# A helical minibinder on a winged helix-turn-helix regulator

The starting design was a helical minibinder of 91 residues, which sat with its third and fourth helices against a winged helix-turn-helix transcriptional regulator from Nitrospinota. Every structure described here, and every effect of a swap on the interface, was computed rather than measured.

Target sequence: MSSYTALMTKQPDTGECARILKALGDESRLHIVRHLLQGEKNVSELVDLLAMPQPQVSHHLSILRASGLTGSRREGTRIINFIEPEVRSLLTKESLGLDFGCCSIQFDERGPAS

Starting binder: SKFLRDLANFIKDFDKLFSSHLSKKALKALRAWRKNIGDRKAAEKAGDAFMKELEKAMDKTPDMIFLDDAEYLASQHEKMKEFFKEKEANQ

A model of the two together, with the target as the first chain:
């Protein structure tokens, strides 16, 4: 069976959890994920929200996409980034964090203003 | 202005990195856009022509490095139009 089956079972296995946690082990990528948890965003919106140069945003998005945390789709010239549906099933009730079963990540209420 | 200078530099870098993704028509429009960046009519005409070709180029590749940069350039095209509109409103 494929890795898709493991992700669709509500809880990632230890290897998937480690991969996800490694992708989240960067301050900029945590900020991106927090914004995407609030709604889909294109690259230019993330550039503005993070006050970060576009090459750095795109670099971080490539890491998040490779980890399976985020996906993308095209709408005309826009590239819409979103939290993968399988990952969204791990969200806490308030959408302020991710619950991996054996551990969870919780963002504070101030948001990604740092 | 700093905005127009930064956009012209981005266009130059985009041309260098991704010319192989672009048709001859697209490259002509892109280069005309950069050359005429300070002239509202010429810049908007060349930028509009480029955007038509850019979407076609984006349809032909799964290269996410190109696609992310292309989307950003398209957003900067919209910001350029707003920049010129505001500048003329203040005259």
């Amino acid at each position: 069976m494929s890795s898709y089956t493991a992700l669709m079972t509500k809880q990632p296995d230890t290897g998937e959890c480690a991969r996800i946690l490694k992708a989240l082990g960067d301050e900029s990528r945590l900020h991106i994920v927090r914004h995407l948890l609030q709604g889909e965003k294109n690259v230019s919106e993330l550039v503005d929200l993070l006050a970060m140069p576009q090459p750095q945003v795109s670099h971080h998005l490539s890491i998040l996409r490779a980890s399976g945390l985020t996906g993308s789709r095209r709408e005309g010239t826009r590239i819409i980034n979103f939290i993968e549906p399988e990952v969204r099933s791990l969200l806490t009730k308030e959408s302020l964090g991710l619950d991996f079963g054996c551990c969870s990540i919780q963002f504070d209420e101030r948001g990604p203003a740092s | 202005s700093k905005f127009l200078r930064d956009l012209a530099n981005f266009i130059k870098d985009f041309d260098k990195l991704f010319s192989s993704h672009l048709s001859k028509k697209a490259l002509k429009a892109l280069r005309a856009w950069r050359k005429n960046i300070g002239d509202r009519k010429a810049a908007e005409k060349a930028g509009d022509a480029f955007m038509k070709e850019l979407e076609k180029a984006m349809d032909k590749t799964p290269d996410m490095i190109f696609l992310d940069d292309a989307e950003y350039l398209a957003s900067q095209h919209e910001k350029m139009k707003e920049f010129f509109k505001e500048k003329e409103a203040n005259q």

The binder's helix 3 lay along a strand and loop of the target, with Glu55, Met58 and Asp59 facing the stretch from target Arg74 to Thr77. Helix 4 reached from that loop across to the target's helices. On it, Leu67 rested against target Ile79, Asp68 paired with target Arg65, and Asp69 and Tyr72 both met target Gln54. Binder Glu71 sat between target Val43 and the loop, and binder Lys79 formed a salt bridge with target Asp48.

Each round made a variant of the best design so far, the incumbent, and was judged against it. Swaps were carried forward only when the variant ranked better.

## The middle of helix 4

In round 1, the binder swap Glu71→Gln ranked worse than the starting design. The glutamate had nestled among target Asn42, Val43, Thr77, Arg78 and Ile79 and had formed a hydrogen bond with the backbone of Val43. Glutamine kept the other neighbours but lost Val43, hydrogen bond included. The two side chains are almost the same size, so the likely cause was chemical: a charged carboxylate accepts hydrogen bonds from backbone NH groups more strongly than a neutral amide does.

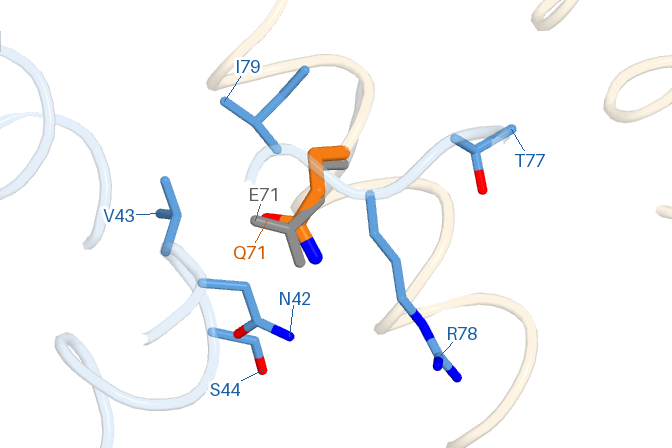
Binder Glu71→Gln, with the old side chain in gray, the new one in orange, and target Asn42, Val43, Ser44, Thr77, Arg78 and Ile79 in blue. Each close-up shows one of several predicted models, with close polar atoms joined by dashes; the discussion ignores those that don't recur across predictions.

Round 2 tried Tyr72→His, and the ranking stayed about the same. Tyrosine had lain across target Ser44, Val47 and Gln54. The smaller histidine still covered Val47 and Gln54, while Ser44 found a hydrogen bond with binder Ser75. Either flat ring apparently suited this patch, and the incumbent kept its tyrosine.

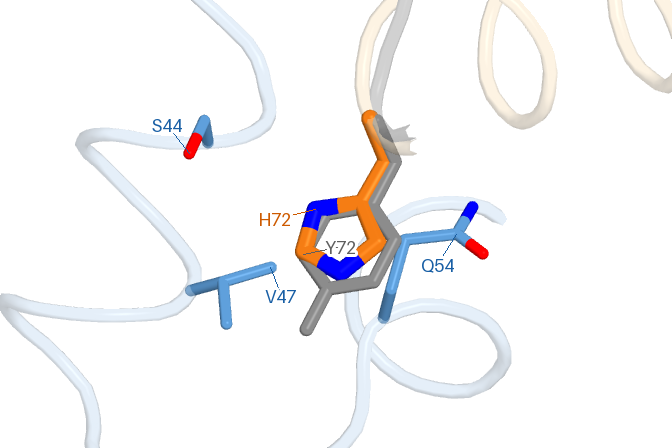
Binder Tyr72→His beside target Ser44, Val47 and Gln54.

## Helix 1, away from the target

Leu17→Gln, in round 3, ranked better and gave a new incumbent. Neither side chain at this helix 1 position made lasting contact with the target, and elsewhere the backbone of binder Met58 lost a hydrogen bond to target Arg74. These contacts did not explain the gain, though an indirect effect on how the binder's helices settled was possible.

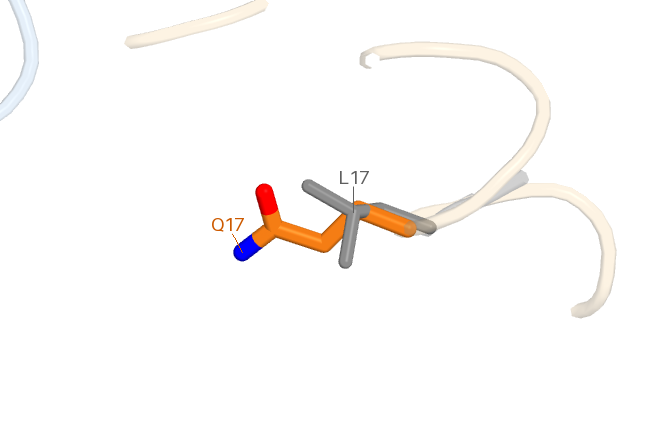
Binder Leu17→Gln, with no target residue near enough to be drawn.

## Helices 3 and 4 along the target's strands and loops

Round 4 reversed a charge with Glu71→Lys, which ranked far worse. In the incumbent, Glu71 was by now hydrogen-bonded to the backbone of target Val43, Ser44 and Ile79, and to the Ser44 side chain as well. With lysine, the binder could not be placed reliably on the target. A site that accommodated a carboxylate so fully probably had little use for a longer, positive side chain that can only donate hydrogen bonds.

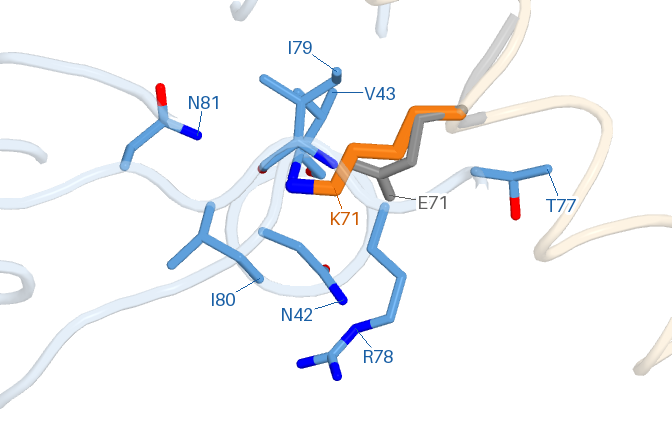
Binder Glu71→Lys, laid onto the earlier design's pose, among target Asn42, Val43 and Thr77 through Asn81.

The design also ranked far worse with Met58→Asp in round 5. The binder's methionine had stretched from helix 3 over target Arg74 and Thr77, whereas the variant had no dependable predicted arrangement. An acid near an arginine can look attractive, but aspartate is short, costly to strip of water and a poor helix former. It presumably could not replace methionine's pliable, nonpolar surface.

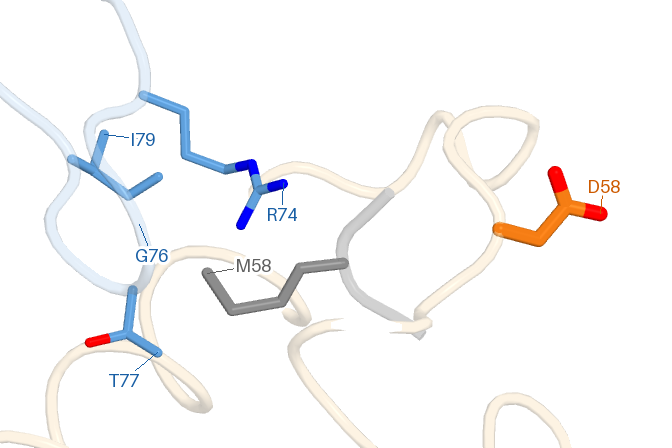
Binder Met58→Asp, superimposed on the earlier design's pose, near target Arg74, Gly76, Thr77 and Ile79.

In round 6, Met64→Gln on helix 4 ranked worse. Methionine had only grazed target Arg65, Ser72 and Ile79, while glutamine settled against Arg65 alone. A closer contact with one residue thus brought no benefit, perhaps because this position was better served by a nonpolar side chain.

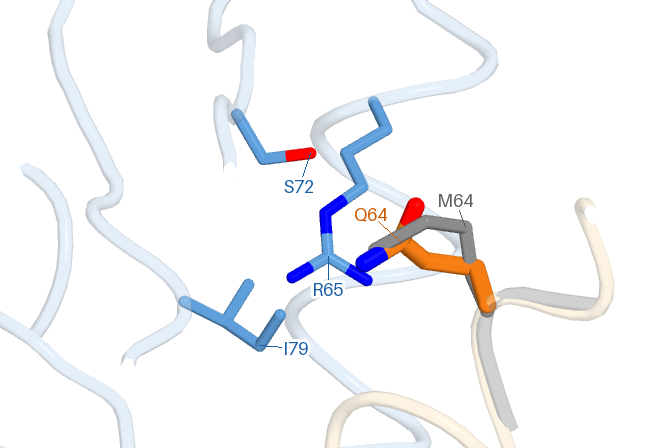
Binder Met64→Gln with target Arg65, Ser72 and Ile79.

Round 7 combined Tyr72→Leu with Ala74→Asn, and the pair ranked far worse. Binder Tyr72 had covered target Ser44, Val47 and Gln54, and binder Ala74 had sat against target Thr77. After the swaps, the binder's placement was uncertain. Losing the flat ring could have been responsible, as could putting a larger residue, less suited to a helix, beside the target's loop. The round could not separate the two.

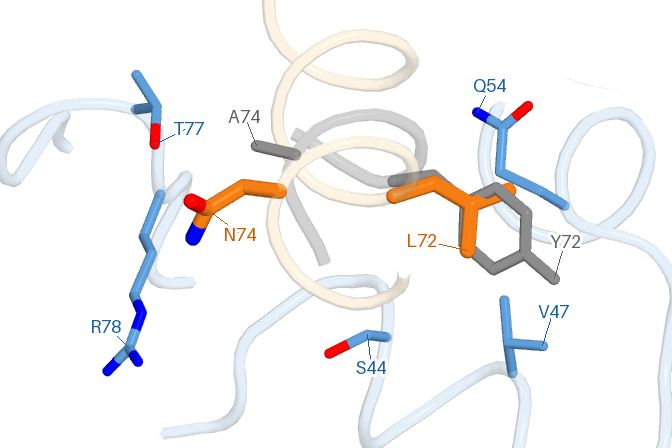
Binder Tyr72→Leu and Ala74→Asn with target Ser44, Val47, Gln54, Thr77 and Arg78.

Glu55→Gln and Glu71→Ala came together in round 8 and ranked far worse. Binder Glu55 had simply leaned on target Thr77, whereas Glu71 had held its web of hydrogen bonds to target Val43, Ser44 and Ile79. No trustworthy complex emerged for the variant. Alanine's methyl group can make none of those bonds, so the swap at position 71 was the likelier cause, in keeping with rounds 1 and 4, although it was not tested alone.

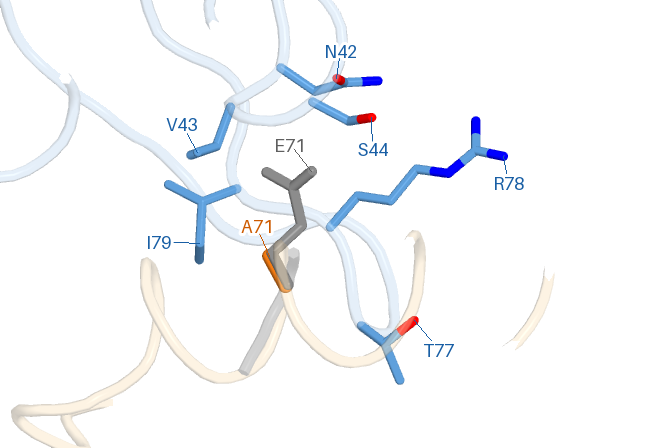
Binder Glu71→Ala among target Asn42, Val43, Ser44, Thr77, Arg78 and Ile79.

With Asp59→His, round 9 produced a design that ranked far worse. The aspartate on helix 3 had formed a salt bridge with target Arg74, and with histidine the prediction gave no clear position for the binder. Histidine is bulkier and normally carries no negative charge, which suggested that the ion pair had helped to fasten helix 3 to the target's strand.

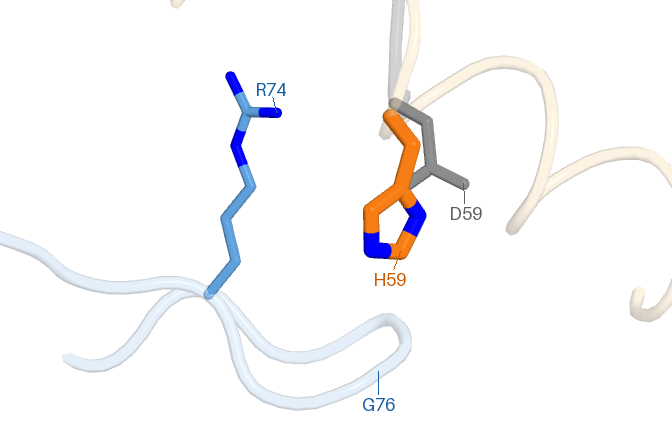
Binder Asp59→His near target Arg74 and Gly76.

Round 10 tested Ala74→Ile, which ranked worse. Like alanine, isoleucine touched target Thr77, and new contacts even appeared: hydrogen bonds from the binder's Met58 backbone to target Arg74 and from binder Asp69 to target Ser58, and packing of binder Met64 against target Arg65. However, binder Glu71 no longer packed against target Val43 or Thr77. The bulky, branched side chain seemed to have disturbed the seating of Glu71, at a cost the new contacts did not repay.

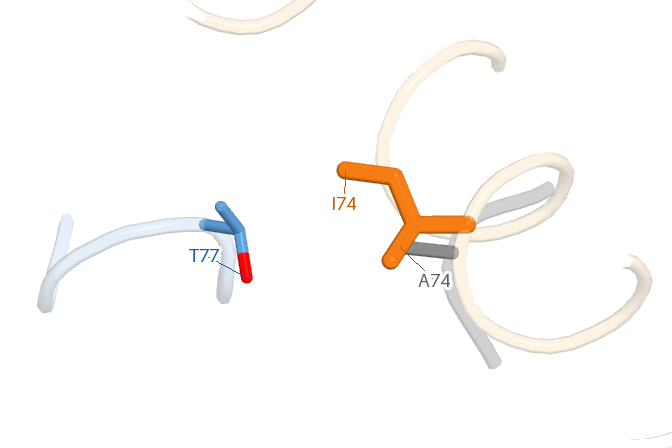
Binder Ala74→Ile beside target Thr77.

## The patch around target Gln54

Tyr72→Glu ranked far worse in round 11. Of the tyrosine's target partners, glutamate retained Gln54 but gave up Ser44 and Val47. Added hydrogen bonds, from binder Asp68 to target Ser58 and from binder Glu71 to target Asn42, did not compensate. Histidine had also let go of Ser44 without penalty, so the more probable causes were the uncovering of nonpolar Val47 and the extra negative charge on an already acidic helix.

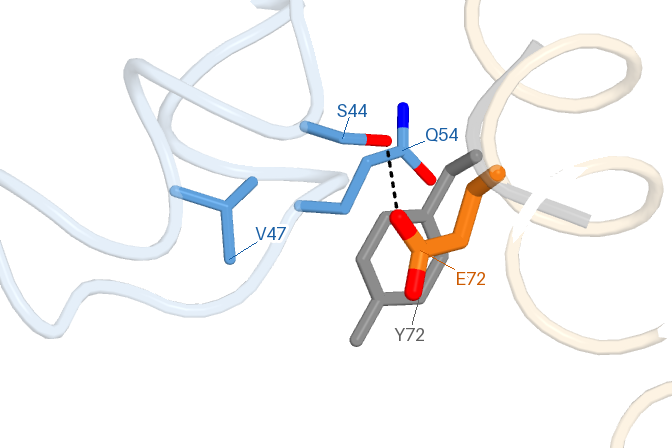
Binder Tyr72→Glu with target Ser44, Val47 and Gln54.

Round 12 made two swaps on helix 1, Phe10→Tyr and His21→Leu, and the result ranked better, so both entered the incumbent. Phenylalanine had merely brushed target Gln54, but tyrosine, with its added hydroxyl, formed a hydrogen bond to it. Position 21 had no persistent target contact before or after, and binder Glu71 lost its packing against target Ile79. The new hydrogen bond was a plausible contributor, but leucine might also have steadied the binder's own fold, and neither swap could be credited separately.

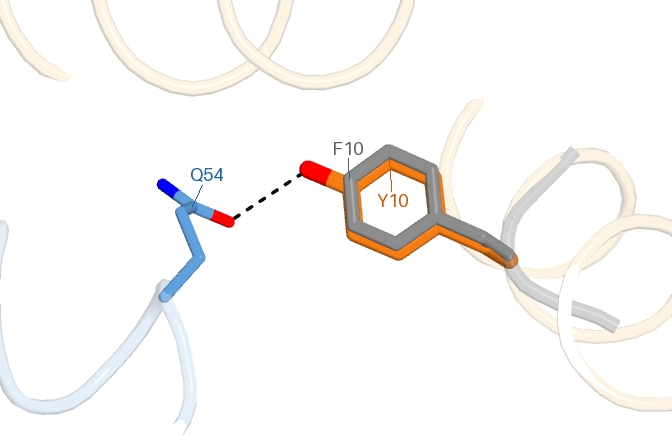
Binder Phe10→Tyr beside target Gln54.

In round 13, Asp69→Tyr ranked better and was carried forward. Aspartate had offered target Gln54 a hydrogen bond, whereas tyrosine lay against both Gln54 and the neighbouring Pro55. Elsewhere, binder Glu55 came into contact with target Thr77, and binder Asp68 gained a hydrogen bond to target Ser58. Aromatic rings pack well against proline, and this broader contact was probably worth more than the polar one it replaced.

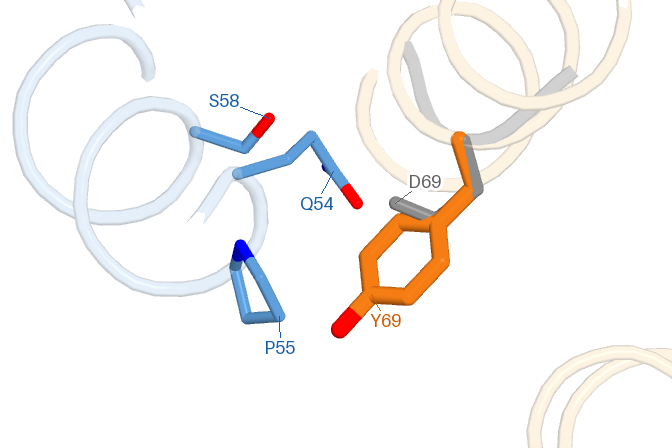
Binder Asp69→Tyr with target Gln54, Pro55 and Ser58.

## Side chains facing target Thr77 and Ile79

A charge reversal on helix 3, Glu55→Lys, left the ranking essentially unchanged in round 14 and was not adopted. Lysine rested on target Thr77 as glutamate had, although the hydrogen bond from this residue's backbone to target Arg74 disappeared. Charge seemed to matter little here, which strengthened the suspicion that Glu71→Ala had caused the drop in round 8.

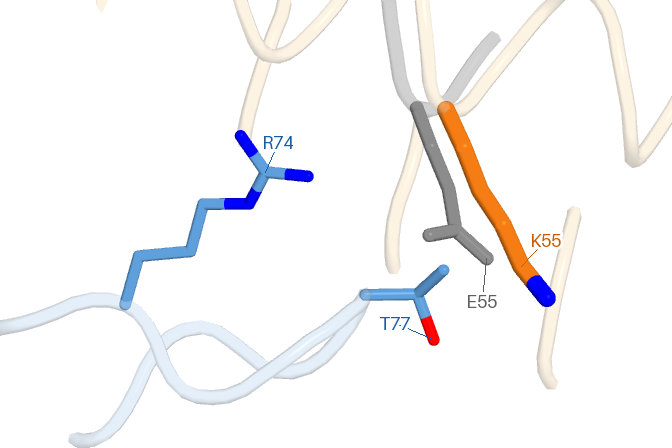
Binder Glu55→Lys near target Arg74 and Thr77.

Round 15 shortened a helix 4 side chain with Leu67→Val, and the design ranked far worse. Both residues touched target Ile79, and binder Tyr72 even regained contact with target Ser44, so the contacts did not account for so large a fall. Valine has less reach than leucine and branches right beside the backbone, which helices tolerate less well. Either property might have mattered.

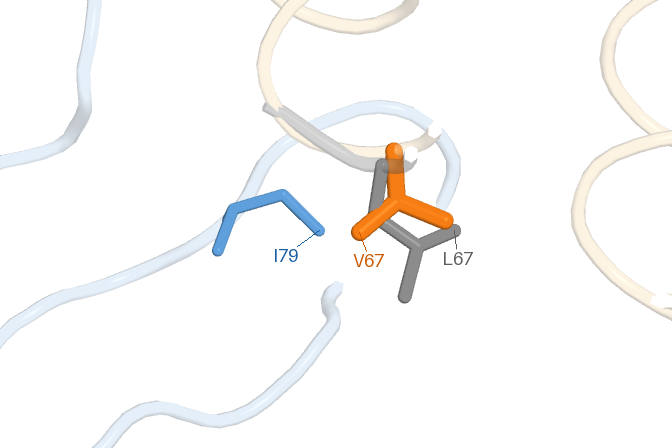
Binder Leu67→Val beside target Ile79.

At the same position, Leu67→Gln ranked about level with the incumbent in round 16, and leucine stayed. Glutamine preserved the contact with target Ile79 despite its polar tip. Set beside the valine result, this implied that length or suitability for a helix counted for more here than a purely hydrophobic character.

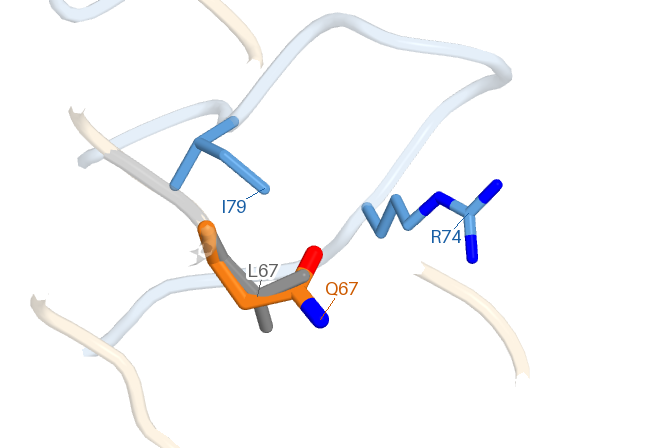
Binder Leu67→Gln with target Arg74 and Ile79.

Met64→Leu made no appreciable difference to the ranking in round 17, so methionine was retained. Leucine still skimmed target Arg65 and Ser72 but no longer reached Ile79. Since glutamine had ranked worse here, nonpolar character appeared more important than that faint contact.

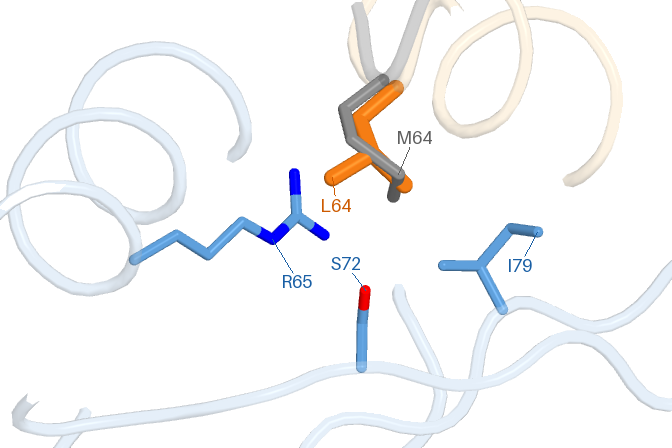
Binder Met64→Leu near target Arg65, Ser72 and Ile79.

Round 18 brought Leu67→Met, which ranked about the same and was not kept. Methionine took leucine's place against target Ile79. Like leucine and glutamine, it is longer than valine and unbranched at its first side-chain carbon, a shared shape that could explain why all three served.

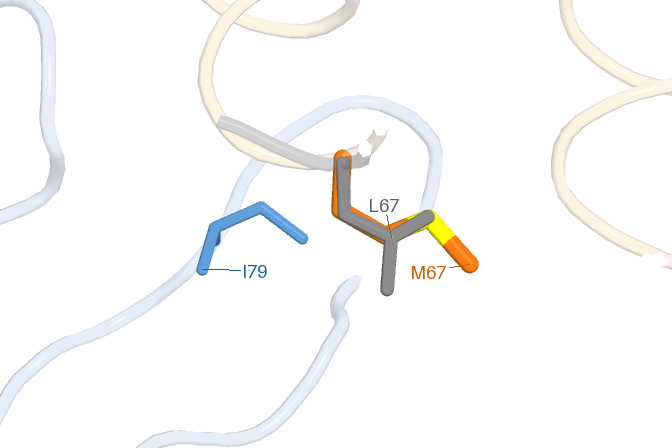
Binder Leu67→Met beside target Ile79.

In round 19, the ranking held roughly steady with Ala74→Ser, and alanine remained. Serine kept the contact with target Thr77 and added a hydrogen bond to it. Such a bond may gain little when it only replaces bonds to water. Together with the isoleucine result, this pointed to small size as the main requirement.

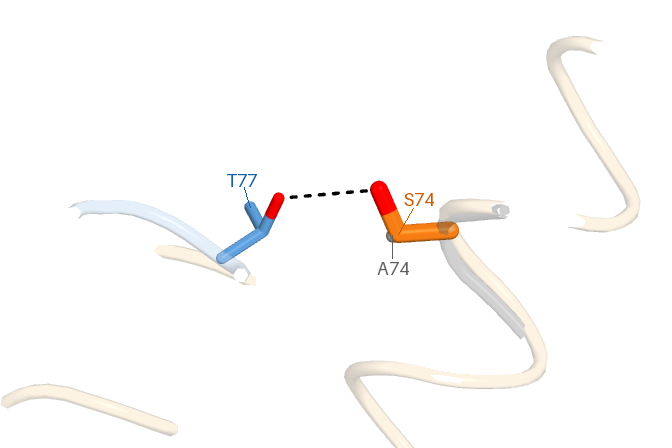
Binder Ala74→Ser beside target Thr77.

## The interface as a whole

The best design was the incumbent from round 13, which carried Phe10→Tyr, Leu17→Gln, His21→Leu and Asp69→Tyr. It ranked far better than the starting design, and its interface was predicted with confidence, although whether it really binds remained unknown.

Final binder: SKFLRDLANYIKDFDKQFSSLLSKKALKALRAWRKNIGDRKAAEKAGDAFMKELEKAMDKTPDMIFLDYAEYLASQHEKMKEFFKEKEANQ

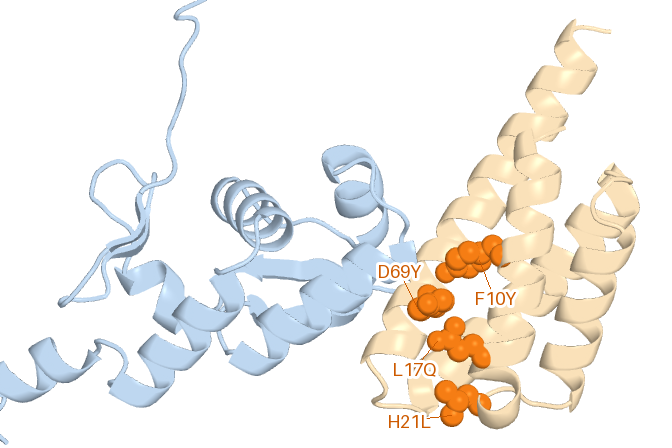
The whole final complex, with the target in pale blue, the binder in pale orange and the side chains that differ from the start as orange spheres.

The predictions favored a binder with glutamate at position 71, hydrogen-bonded to the backbone of target Val43, Ser44 and Ile79 and to the Ser44 side chain. On helix 3, they favored aspartate at 59 paired with target Arg74, and methionine at 58 lying over target Arg74 and Thr77. Binder Asp68 paired with target Arg65 in both the starting and final designs, but it was never swapped, so its importance went untested.

Around target Gln54, the preference was for rings: tyrosine at binder position 69 against target Pro55, and tyrosine or histidine at 72 over target Val47. Tyrosine at 10 was favored in company with leucine at 21, and glutamine at 17 helped without a steady target contact. Among the other binder positions, 67 accepted leucine, methionine or glutamine, 64 did best when nonpolar, 74 did best when small, and 55 tolerated either charge.

The predictions argued against replacing the binder's acids at 59 and 71, introducing acids at 58 or 72, putting glutamine at 64, and placing side chains that branch next to the backbone at 67 or 74.